# Reading an Acidic and Greasy Helical Groove: A Minibinder Case Study

The target is an anti-sigma regulatory factor (Ser/Thr protein kinase) from Streptosporangium saharense, possibly one domain of the full protein. Proteins of this family help control transcription by restraining sigma factors.

Target sequence: MAELAFCLPDLPDVRDFAEAHAVQGGMTRERLADFLVAVNEVATNAVTHGHPTAKAVMRIWCVGRTLVVEVHDEGHWDPETPPGETPPAPFATSGMGLWVARMVSSDIRFETGAAGTFITMFFKV

The binder is a minibinder of 63 residues.

Starting design: MFEEALKEFDELEEKYPEVDEEFREYIYEVLKRQEIDGDEELYANGIRIIIRALKKQAKEKNQ

Backbone model:
Amino acid sequence: MAELAFCLPDLPDVRDFAEAHAVQGGMTRERLADFLVAVNEVATNAVTHGHPTAKAVMRIWCVGRTLVVEVHDEGHWDPETPPGETPPAPFATSGMGLWVARMVSSDIRFETGAAGTFITMFFKV
Amino acid sequence: MFEEALKEFDELEEKYPEVDEEFREYIYEVLKRQEIDGDEELYANGIRIIIRALKKQAKEKNQ
């Protein structure tokens, strides 16, 4: 498992970190473009829509043929509906970036509680 | 690169006028983020994902 703490100005470093571990995990160059868009959308969400001043943490590991990317922020998301689970609806327009992440990941999950918000993406490699 | 992806989205919008306002709003956010971040390739790829998804939806409706 690899880990990187970040804030908004660090997004380019987050993308470099994620790319290196995706390549190490066996992701082809063709798939990296979509992967990095998903990473950028989820990471941006964590540092703009979570707690305004908190850092976020990205964690990356593999389970078999699946690359797992978890982003944790200490903000409290108000989960009226799970974002990105279906194509955008009138009340889901604010979730377009996360919808994009769902379109290119194998799965995406959201969890919120006392420890903050966790967004976990799964990519088959 | 980024300009080409924007042009392709504009052409898609003309062909499929049912493309709704939230896609345009997202494109404006992408423009703003690209200007700050400077990673043209990343944000162009984001637009291409949307284009691909919308083309797939249109193709499925024609089946």

Every structure and every outcome below is a prediction model's computed view of the interface, not a laboratory measurement.

The starting design sits against helical parts of the target, using its own helices 2 and 3 and the loop between them. On helix 2, binder Glu22 and Phe23 lie against target Met96, and Phe23 also reaches target Trp99. Binder Tyr26 nestles among target Glu41, Met96, Gly97 and Val100, with a hydrogen bond to Glu41. Binder Arg33 forms a salt bridge with that same target Glu41. Near the loop, binder Asp37 and Asp39 both pair with target Arg15. On helix 3, binder Leu42 fills a patch made by target Arg15, Leu36, Val37 and Asn40, while binder Ile49 rests on target Asp34, Val37, Val100 and Val104. Binder Tyr43 hydrogen-bonds to target Asn40, binder Ile50 touches target Val100, binder Arg52 pairs with target Asp34, and binder Ala53 meets target Trp99.

In each trial, changes are made to the current lead, and the result replaces it only if it is predicted to bind better.

## Trial 1: E22K/I50L

Two binder positions change. Glu22, on helix 2, lies against target Met96; Ile50, on helix 3, rests on target Val100. The first becomes lysine, reversing its charge, and the second becomes leucine, an isomer of similar size.

Predicted affinity stays about level, so the current lead is kept. Lys22 still covers target Met96, perhaps because the long carbon chain of lysine can do what that of glutamate did. Leu50 leaves Val100 and only grazes target Trp99, and binder Tyr26 loses its contact with target Gly97.

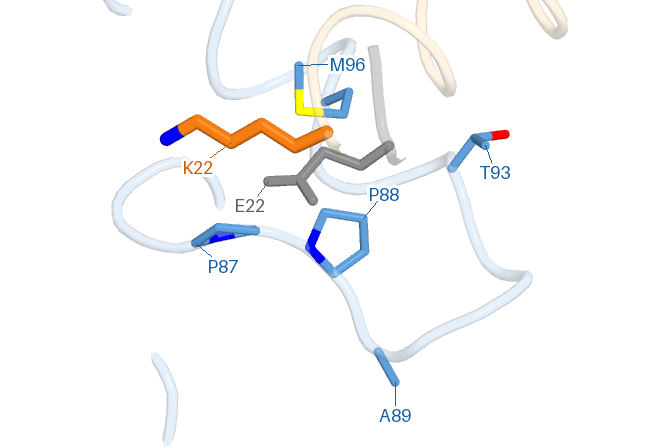
Close-up of E22K, with the old side chain in gray, the new one in orange and target residues, including Met96 and Pro88, in blue. The close-ups each come from a single predicted structure, whose polar contacts are dashed; some don't hold up in repeat predictions, and the text doesn't count them.

## Trial 2: E22V/D37E

Glu22 is changed again, this time to valine, which is shorter and uncharged. With it, binder Asp37, at the end of helix 2 and paired with target Arg15, becomes glutamate: the same charge on a longer side chain.

Predicted affinity decreases, and the lead stands. Val22 no longer rests on Met96 and makes only slight contact with target Phe91. Glu37 keeps the salt bridge with target Arg15, binder Asn45 gains a contact with target Ala33, and Tyr26 again loses Gly97. One possible reason is that the longer acid suits the space around Arg15 less well, but the two changes cannot be separated here.

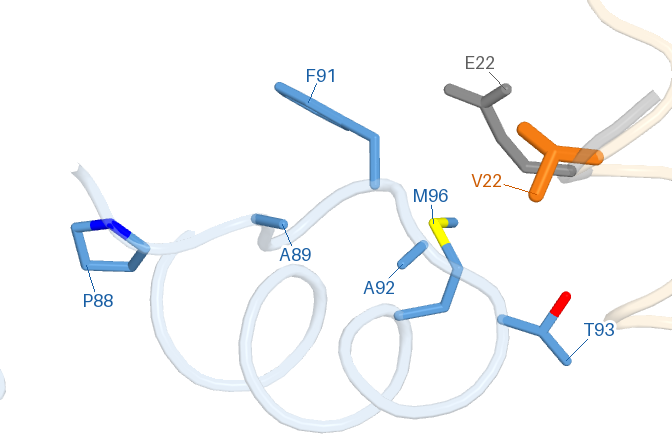
Close-up of E22V, with target Phe91 and Met96 among the residues drawn.

## Trial 3: Y26K/D37Y

Binder Tyr26, in the middle of helix 2, hydrogen-bonds to target Glu41 and lies against Glu41, Met96, Gly97 and Val100. It becomes lysine. Asp37, the partner of target Arg15, becomes tyrosine, which gives up the negative charge.

Predicted affinity decreases sharply, and the lead is unchanged. The model no longer settles on a trustworthy placement for this variant, so its new contacts cannot be read. A likely inference is that the site misses the tyrosine ring, the acid, or both.

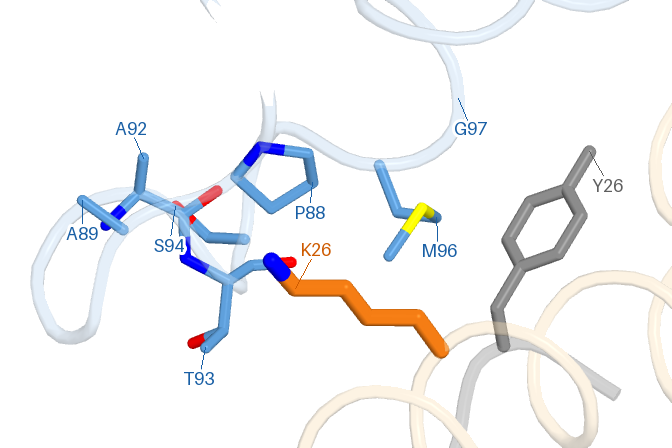
Close-up of Y26K, the variant laid onto the earlier design's pose, near target Met96 and Gly97.

## Trial 4: E22M/D37E

Glu22 becomes methionine, a long nonpolar side chain offered to target Met96. Asp37 becomes glutamate once more, opposite target Arg15.

Predicted affinity decreases, and the lead remains. Yet Met22 touches more than glutamate did, reaching target Pro87 and Pro88 as well as Met96, while binder Phe23 adds Pro87. Glu37 holds its salt bridge, and Tyr26 loses Gly97. The listed contacts do not explain the drop; the glutamate shared with Trial 2 is a suspect, not a proven cause.

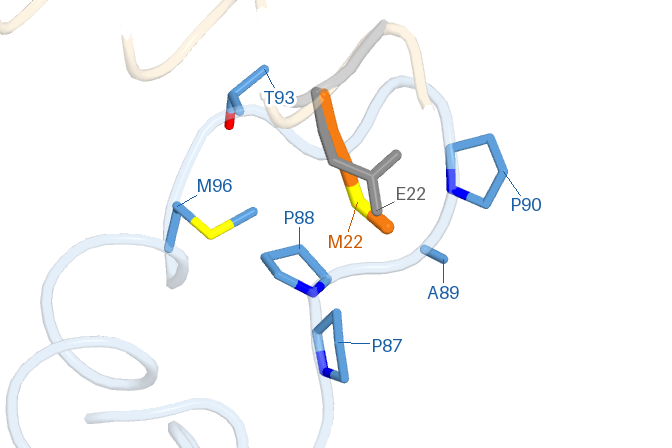
Close-up of E22M, with target Pro87, Pro88 and Met96 among the residues drawn.

## Trial 5: E18D/N45A

Binder Glu18 lies in a loop and has no steady contact with the target; it becomes aspartate, a shorter acid. Binder Asn45, on helix 3, only brushes target Ala33 and Val37, and becomes alanine.

Predicted affinity increases, and both changes carry forward in a new lead. Asp18 still touches nothing steadily, whereas Ala45 now sits firmly against target Ala33. Binder Ile50 loses its contact with Val100. A small nonpolar side chain plausibly suits the small nonpolar Ala33 better than a polar amide does, though the trial does not isolate this change.

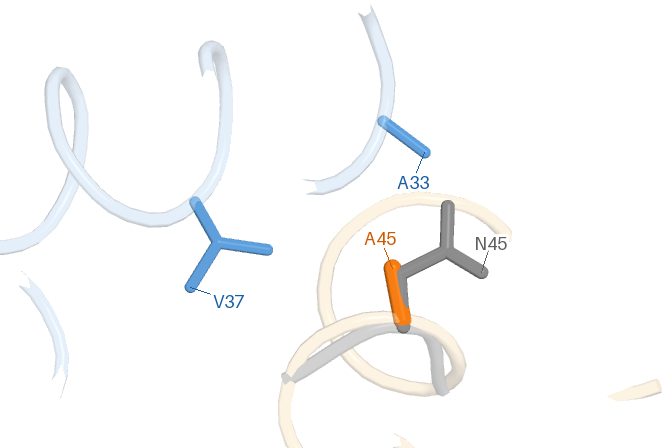
Close-up of N45A beside target Ala33 and Val37.

## Trial 6: D37T/R52L

Asp37, in its salt bridge with target Arg15, becomes threonine, which is polar but uncharged. Binder Arg52, on helix 3 and paired with target Asp34, becomes leucine.

Predicted affinity falls steeply, so neither change is kept. The modelled placement is too uncertain to interpret. Together the changes remove both charges that answered Arg15 and Asp34, which probably leaves those target residues poorly matched.

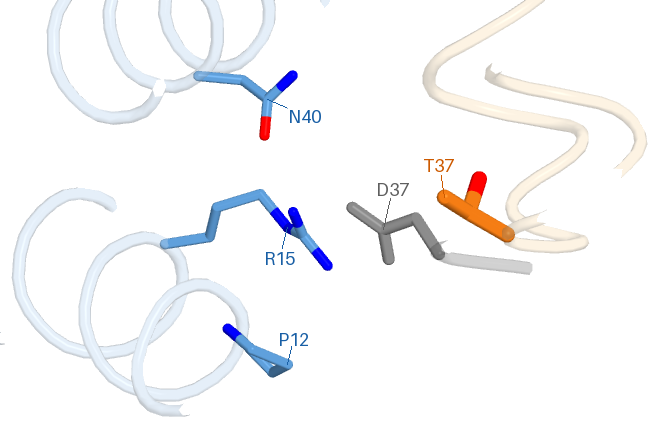
Close-up of D37T, with target Pro12, Arg15 and Asn40 drawn.

## Trial 7: E22A/R33K

Glu22, still resting on target Met96, is cut back to alanine. Binder Arg33, on helix 2 and in a salt bridge with target Glu41, becomes lysine, keeping its positive charge.

Predicted affinity is essentially unchanged, and the lead stays in place. Ala22 makes only faint contact with target Pro87, Pro88 and Met96, though binder Glu25 now reaches Met96. Lys33 preserves the salt bridge with Glu41, as its charge would suggest.

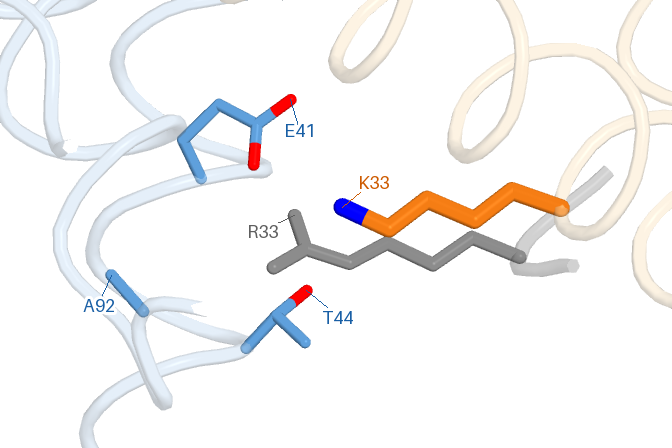
Close-up of R33K, with target Glu41, Thr44 and Ala92 drawn.

## Trial 8: D37L/A45S

Asp37, facing target Arg15, becomes leucine, nonpolar and uncharged. Ala45, which lies against target Ala33 in the current lead, becomes serine, adding a hydroxyl.

Predicted affinity drops heavily, and the lead is retained. Again no dependable placement emerges. Losing the acid opposite Arg15 is a reasonable suspect, but the serine's share is unknown.

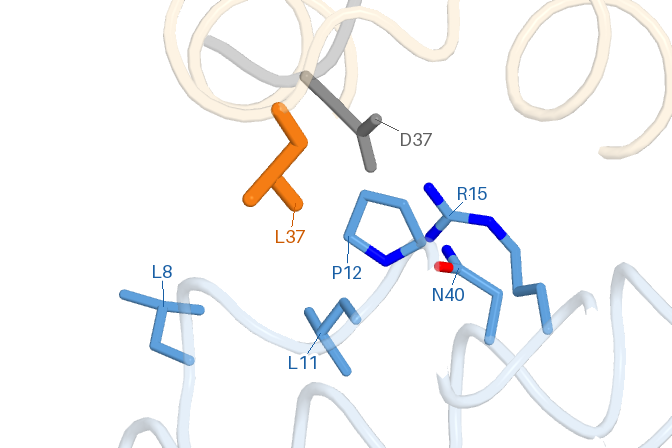
Close-up of D37L, with target Leu8, Leu11 and Arg15 among the residues drawn.

## Trial 9: D20P/E29M

Binder Asp20, in the loop before helix 2, has no steady target contact and becomes proline. Binder Glu29, on helix 2, lightly touches target Phe91, Ala92 and Ser94, and becomes methionine.

Predicted affinity increases, so both changes join the lead. Pro20 remains clear of the target, and Met29 makes only light contact with target Glu41, Pro90 and Ala92. The clearer gains lie nearby: binder Lys32 rests on Pro90, while the side chain of Arg33 hydrogen-bonds to the backbone of Pro90 and lies against Phe91. The contacts do not show which change brings this about.

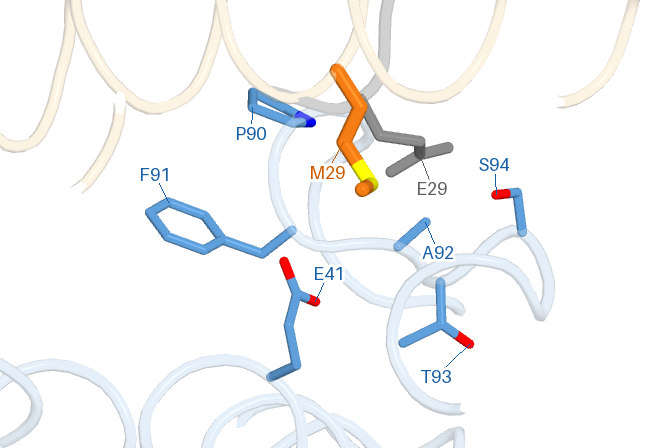
Close-up of E29M, with target Glu41, Pro90 and Ala92 among the residues drawn.

## Trial 10: R33K/D37E

Arg33 now does more than in the starting design, holding target Glu41, the backbone of Pro90 and the ring of Phe91. It becomes lysine, while Asp37, paired with target Arg15, becomes glutamate.

Predicted affinity decreases, and the lead is kept. Lys33 barely meets Glu41 and loses its other partners; binder Lys32 and Ile36 also leave Pro90, and Ile36 leaves Phe91. Glu37 keeps Arg15. Lysine has the charge but not the broad, flat head of arginine, which may be why it cannot hold this richer set of contacts.

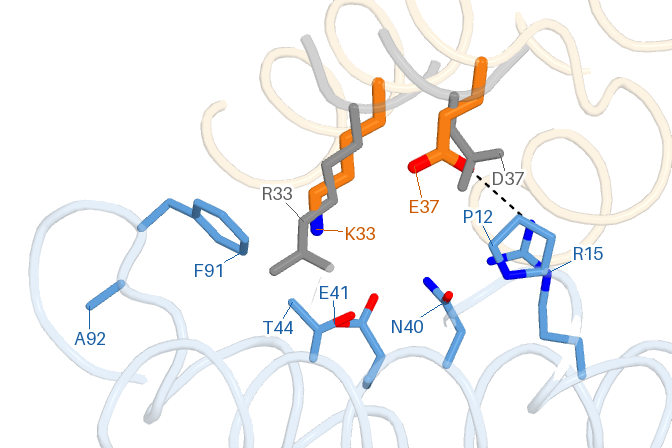
Close-up of R33K and D37E, with target Glu41, Phe91 and Arg15 among the residues drawn.

## Trial 11: R33K/L42I

Arg33 becomes lysine again, from the same set of contacts. Binder Leu42, at the start of helix 3, covers target Arg15, Leu36, Val37 and Asn40, and becomes isoleucine, its branched isomer.

Predicted affinity decreases, leaving the lead as it was. Ile42 touches the same four residues, and binder Tyr43 gains a hydrogen bond to Asn40. Lys33 keeps the salt bridge with Glu41 but loses Pro90 and Phe91, and the neighboring contacts of Lys32 and Ile36 go too. The thinner contact around Lys33 is the likelier reason, though a subtler cost from isoleucine cannot be excluded.

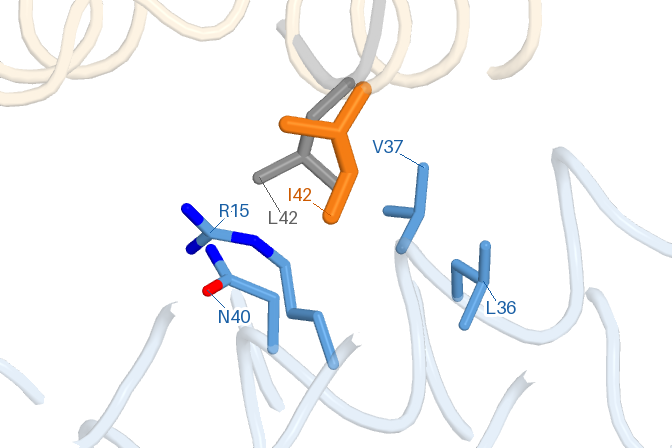
Close-up of L42I, with target Arg15, Leu36, Val37 and Asn40 drawn.

## Trial 12: D37E/L42W

Asp37, the partner of target Arg15, becomes glutamate. Leu42, in its patch of Arg15, Leu36, Val37 and Asn40, becomes tryptophan, a far larger side chain.

Predicted affinity plunges, and the lead is untouched. The model cannot place the variant with confidence. Tryptophan's bulk may be too much for a patch that leucine already covers.

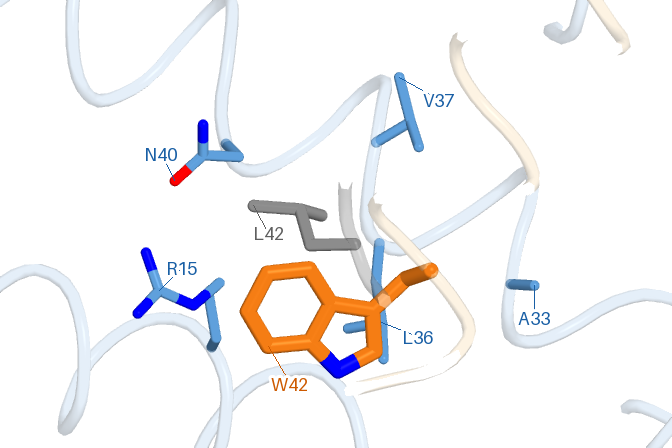
Close-up of L42W, with target Leu36, Val37 and Asn40 among the residues drawn.

## Trial 13: R33Y/R52N

Two arginines change at once. Arg33, which engages target Glu41, Pro90 and Phe91, becomes tyrosine; Arg52, which pairs with target Asp34, becomes asparagine.

Predicted affinity decreases greatly, and the lead holds. Tyr33 merely skims target Thr44, Asn52 finds no steady partner, and Lys32 and Ile36 lose their contacts with Pro90 and Phe91. With both positive charges gone, target Glu41 and Asp34 each lose a salt bridge, a plausible cause of the fall.

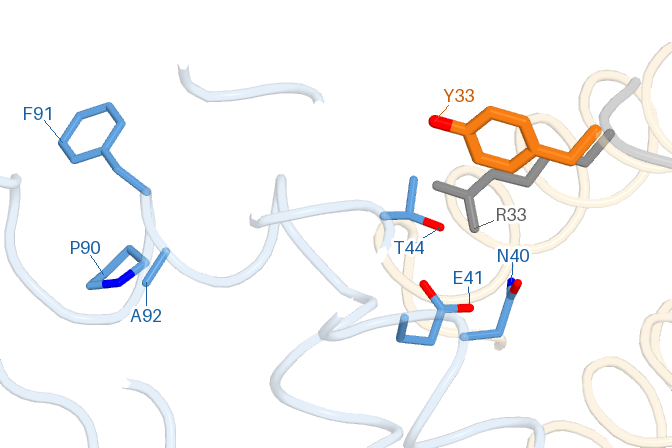
Close-up of R33Y, with target Glu41, Thr44 and Phe91 among the residues drawn.

## Trial 14: Y26H/R52K

Tyr26, bonded to target Glu41 and lying against Glu41, Met96 and Val100, becomes histidine, a smaller ring. Arg52, paired with target Asp34, becomes lysine.

Predicted affinity decreases markedly, and the lead stays. His26 keeps only Met96, and Lys52 has no steady contact despite its positive charge. Tyr43 gains a hydrogen bond to Asn40 and Ile50 regains Val100, without making up the difference. The smaller ring probably cannot span what tyrosine covered.

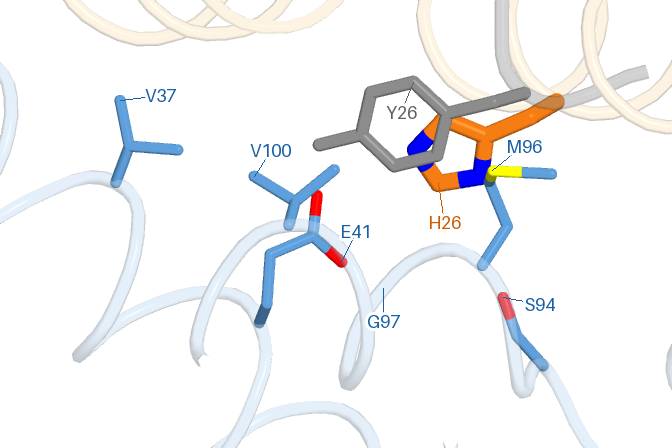
Close-up of Y26H, with target Glu41, Met96 and Val100 among the residues drawn.

## Trial 15: D39E/R52M

Binder Asp39, in the loop between helices 2 and 3, pairs with target Arg15 and lies against it. It becomes glutamate. Arg52, the partner of target Asp34, becomes methionine, long but uncharged.

Predicted affinity decreases, so the lead is not replaced. Glu39 retains both kinds of contact with Arg15, but Met52 has no steady partner, and Arg33 loses Phe91. The lost charge opposite Asp34 is the more visible explanation.

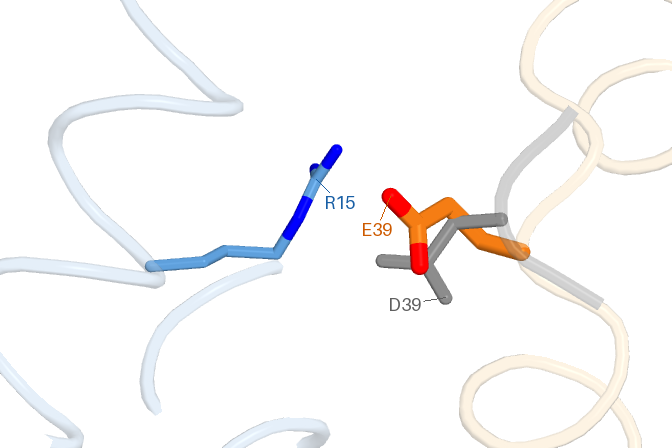
Close-up of D39E beside target Arg15.

## Trial 16: M29Q/G46A

Met29, lightly touching target Glu41, Pro90 and Ala92, becomes glutamine, which is polar. Binder Gly46, on helix 3, has only a faint contact with target Val37 and becomes alanine.

Predicted affinity increases, and both changes enter the lead. Gln29 makes no steady contact, and Arg33 loses Phe91, but Ala46 now rests against Val37. The added methyl group plausibly gives that valine a nonpolar neighbor, though the glutamine's part remains unresolved.

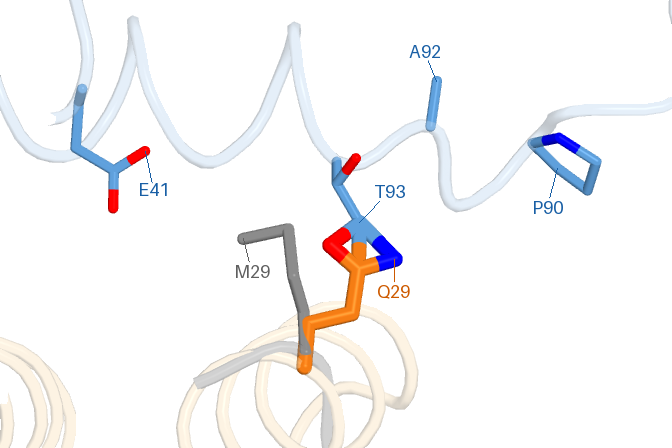
Close-up of M29Q, with target Glu41, Pro90 and Ala92 among the residues drawn.

## The final design

The last lead is the overall best. It carries E18D, D20P, E29Q, N45A and G46A relative to the start, and its predicted affinity is far higher.

Final design: MFEEALKEFDELEEKYPDVPEEFREYIYQVLKRQEIDGDEELYAAAIRIIIRALKKQAKEKNQ

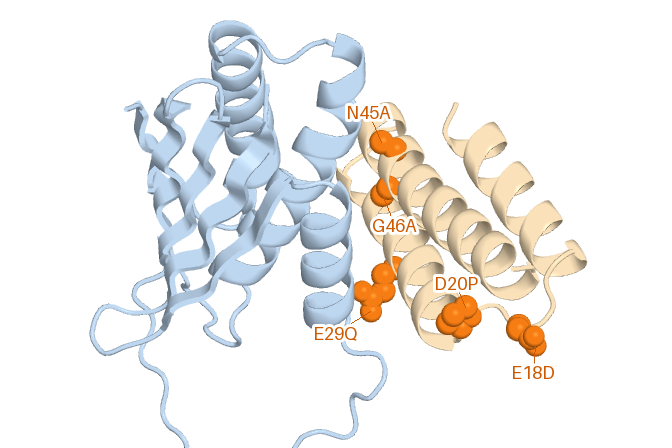
The whole final complex, target in pale blue and binder in pale orange, with side chains that differ from the start shown as orange spheres.

## What this target wants from a binder

The predictions favor a binder that answers the target's charges and fills its nonpolar groove with side chains of the right size. Opposite target Arg15, they favor aspartate at binder position 37: variants with threonine, tyrosine or leucine there all fall sharply, and those with glutamate fall too despite keeping the salt bridge. Each came with a second change, so the pattern is suggestive rather than proven. Aspartate at position 39 supports the same arginine; glutamate there keeps the contact, but its own effect is unknown.

Opposite target Asp34, arginine at position 52 is favored. Leucine, asparagine, lysine and methionine all appear in weaker variants, so positive charge alone does not seem enough. Opposite target Glu41, position 33 wants a positive charge. Lysine appears tolerable in the early interface but accompanies losses once arginine also reaches Pro90 and Phe91.

Tyrosine at position 26 suits the mixed surface of Glu41, Met96 and Val100; lysine and histidine accompany large drops. Leucine at position 42 suits the patch around Leu36 and Val37, where tryptophan is best avoided and isoleucine remains unsettled. Small nonpolar side chains at positions 45 and 46 are favored against Ala33 and Val37, although neither was tested alone.

Position 22 looks more forgiving, since lysine and alanine both appear without a predicted loss, and extra contacts from methionine bring no visible gain. Phe23, Ile49 and Ala53 persist in the final interface but were never varied, so keeping them is prudent rather than demonstrated. Above all, the predictions favor protecting the well-matched charges and the central tyrosine while making small improvements around them.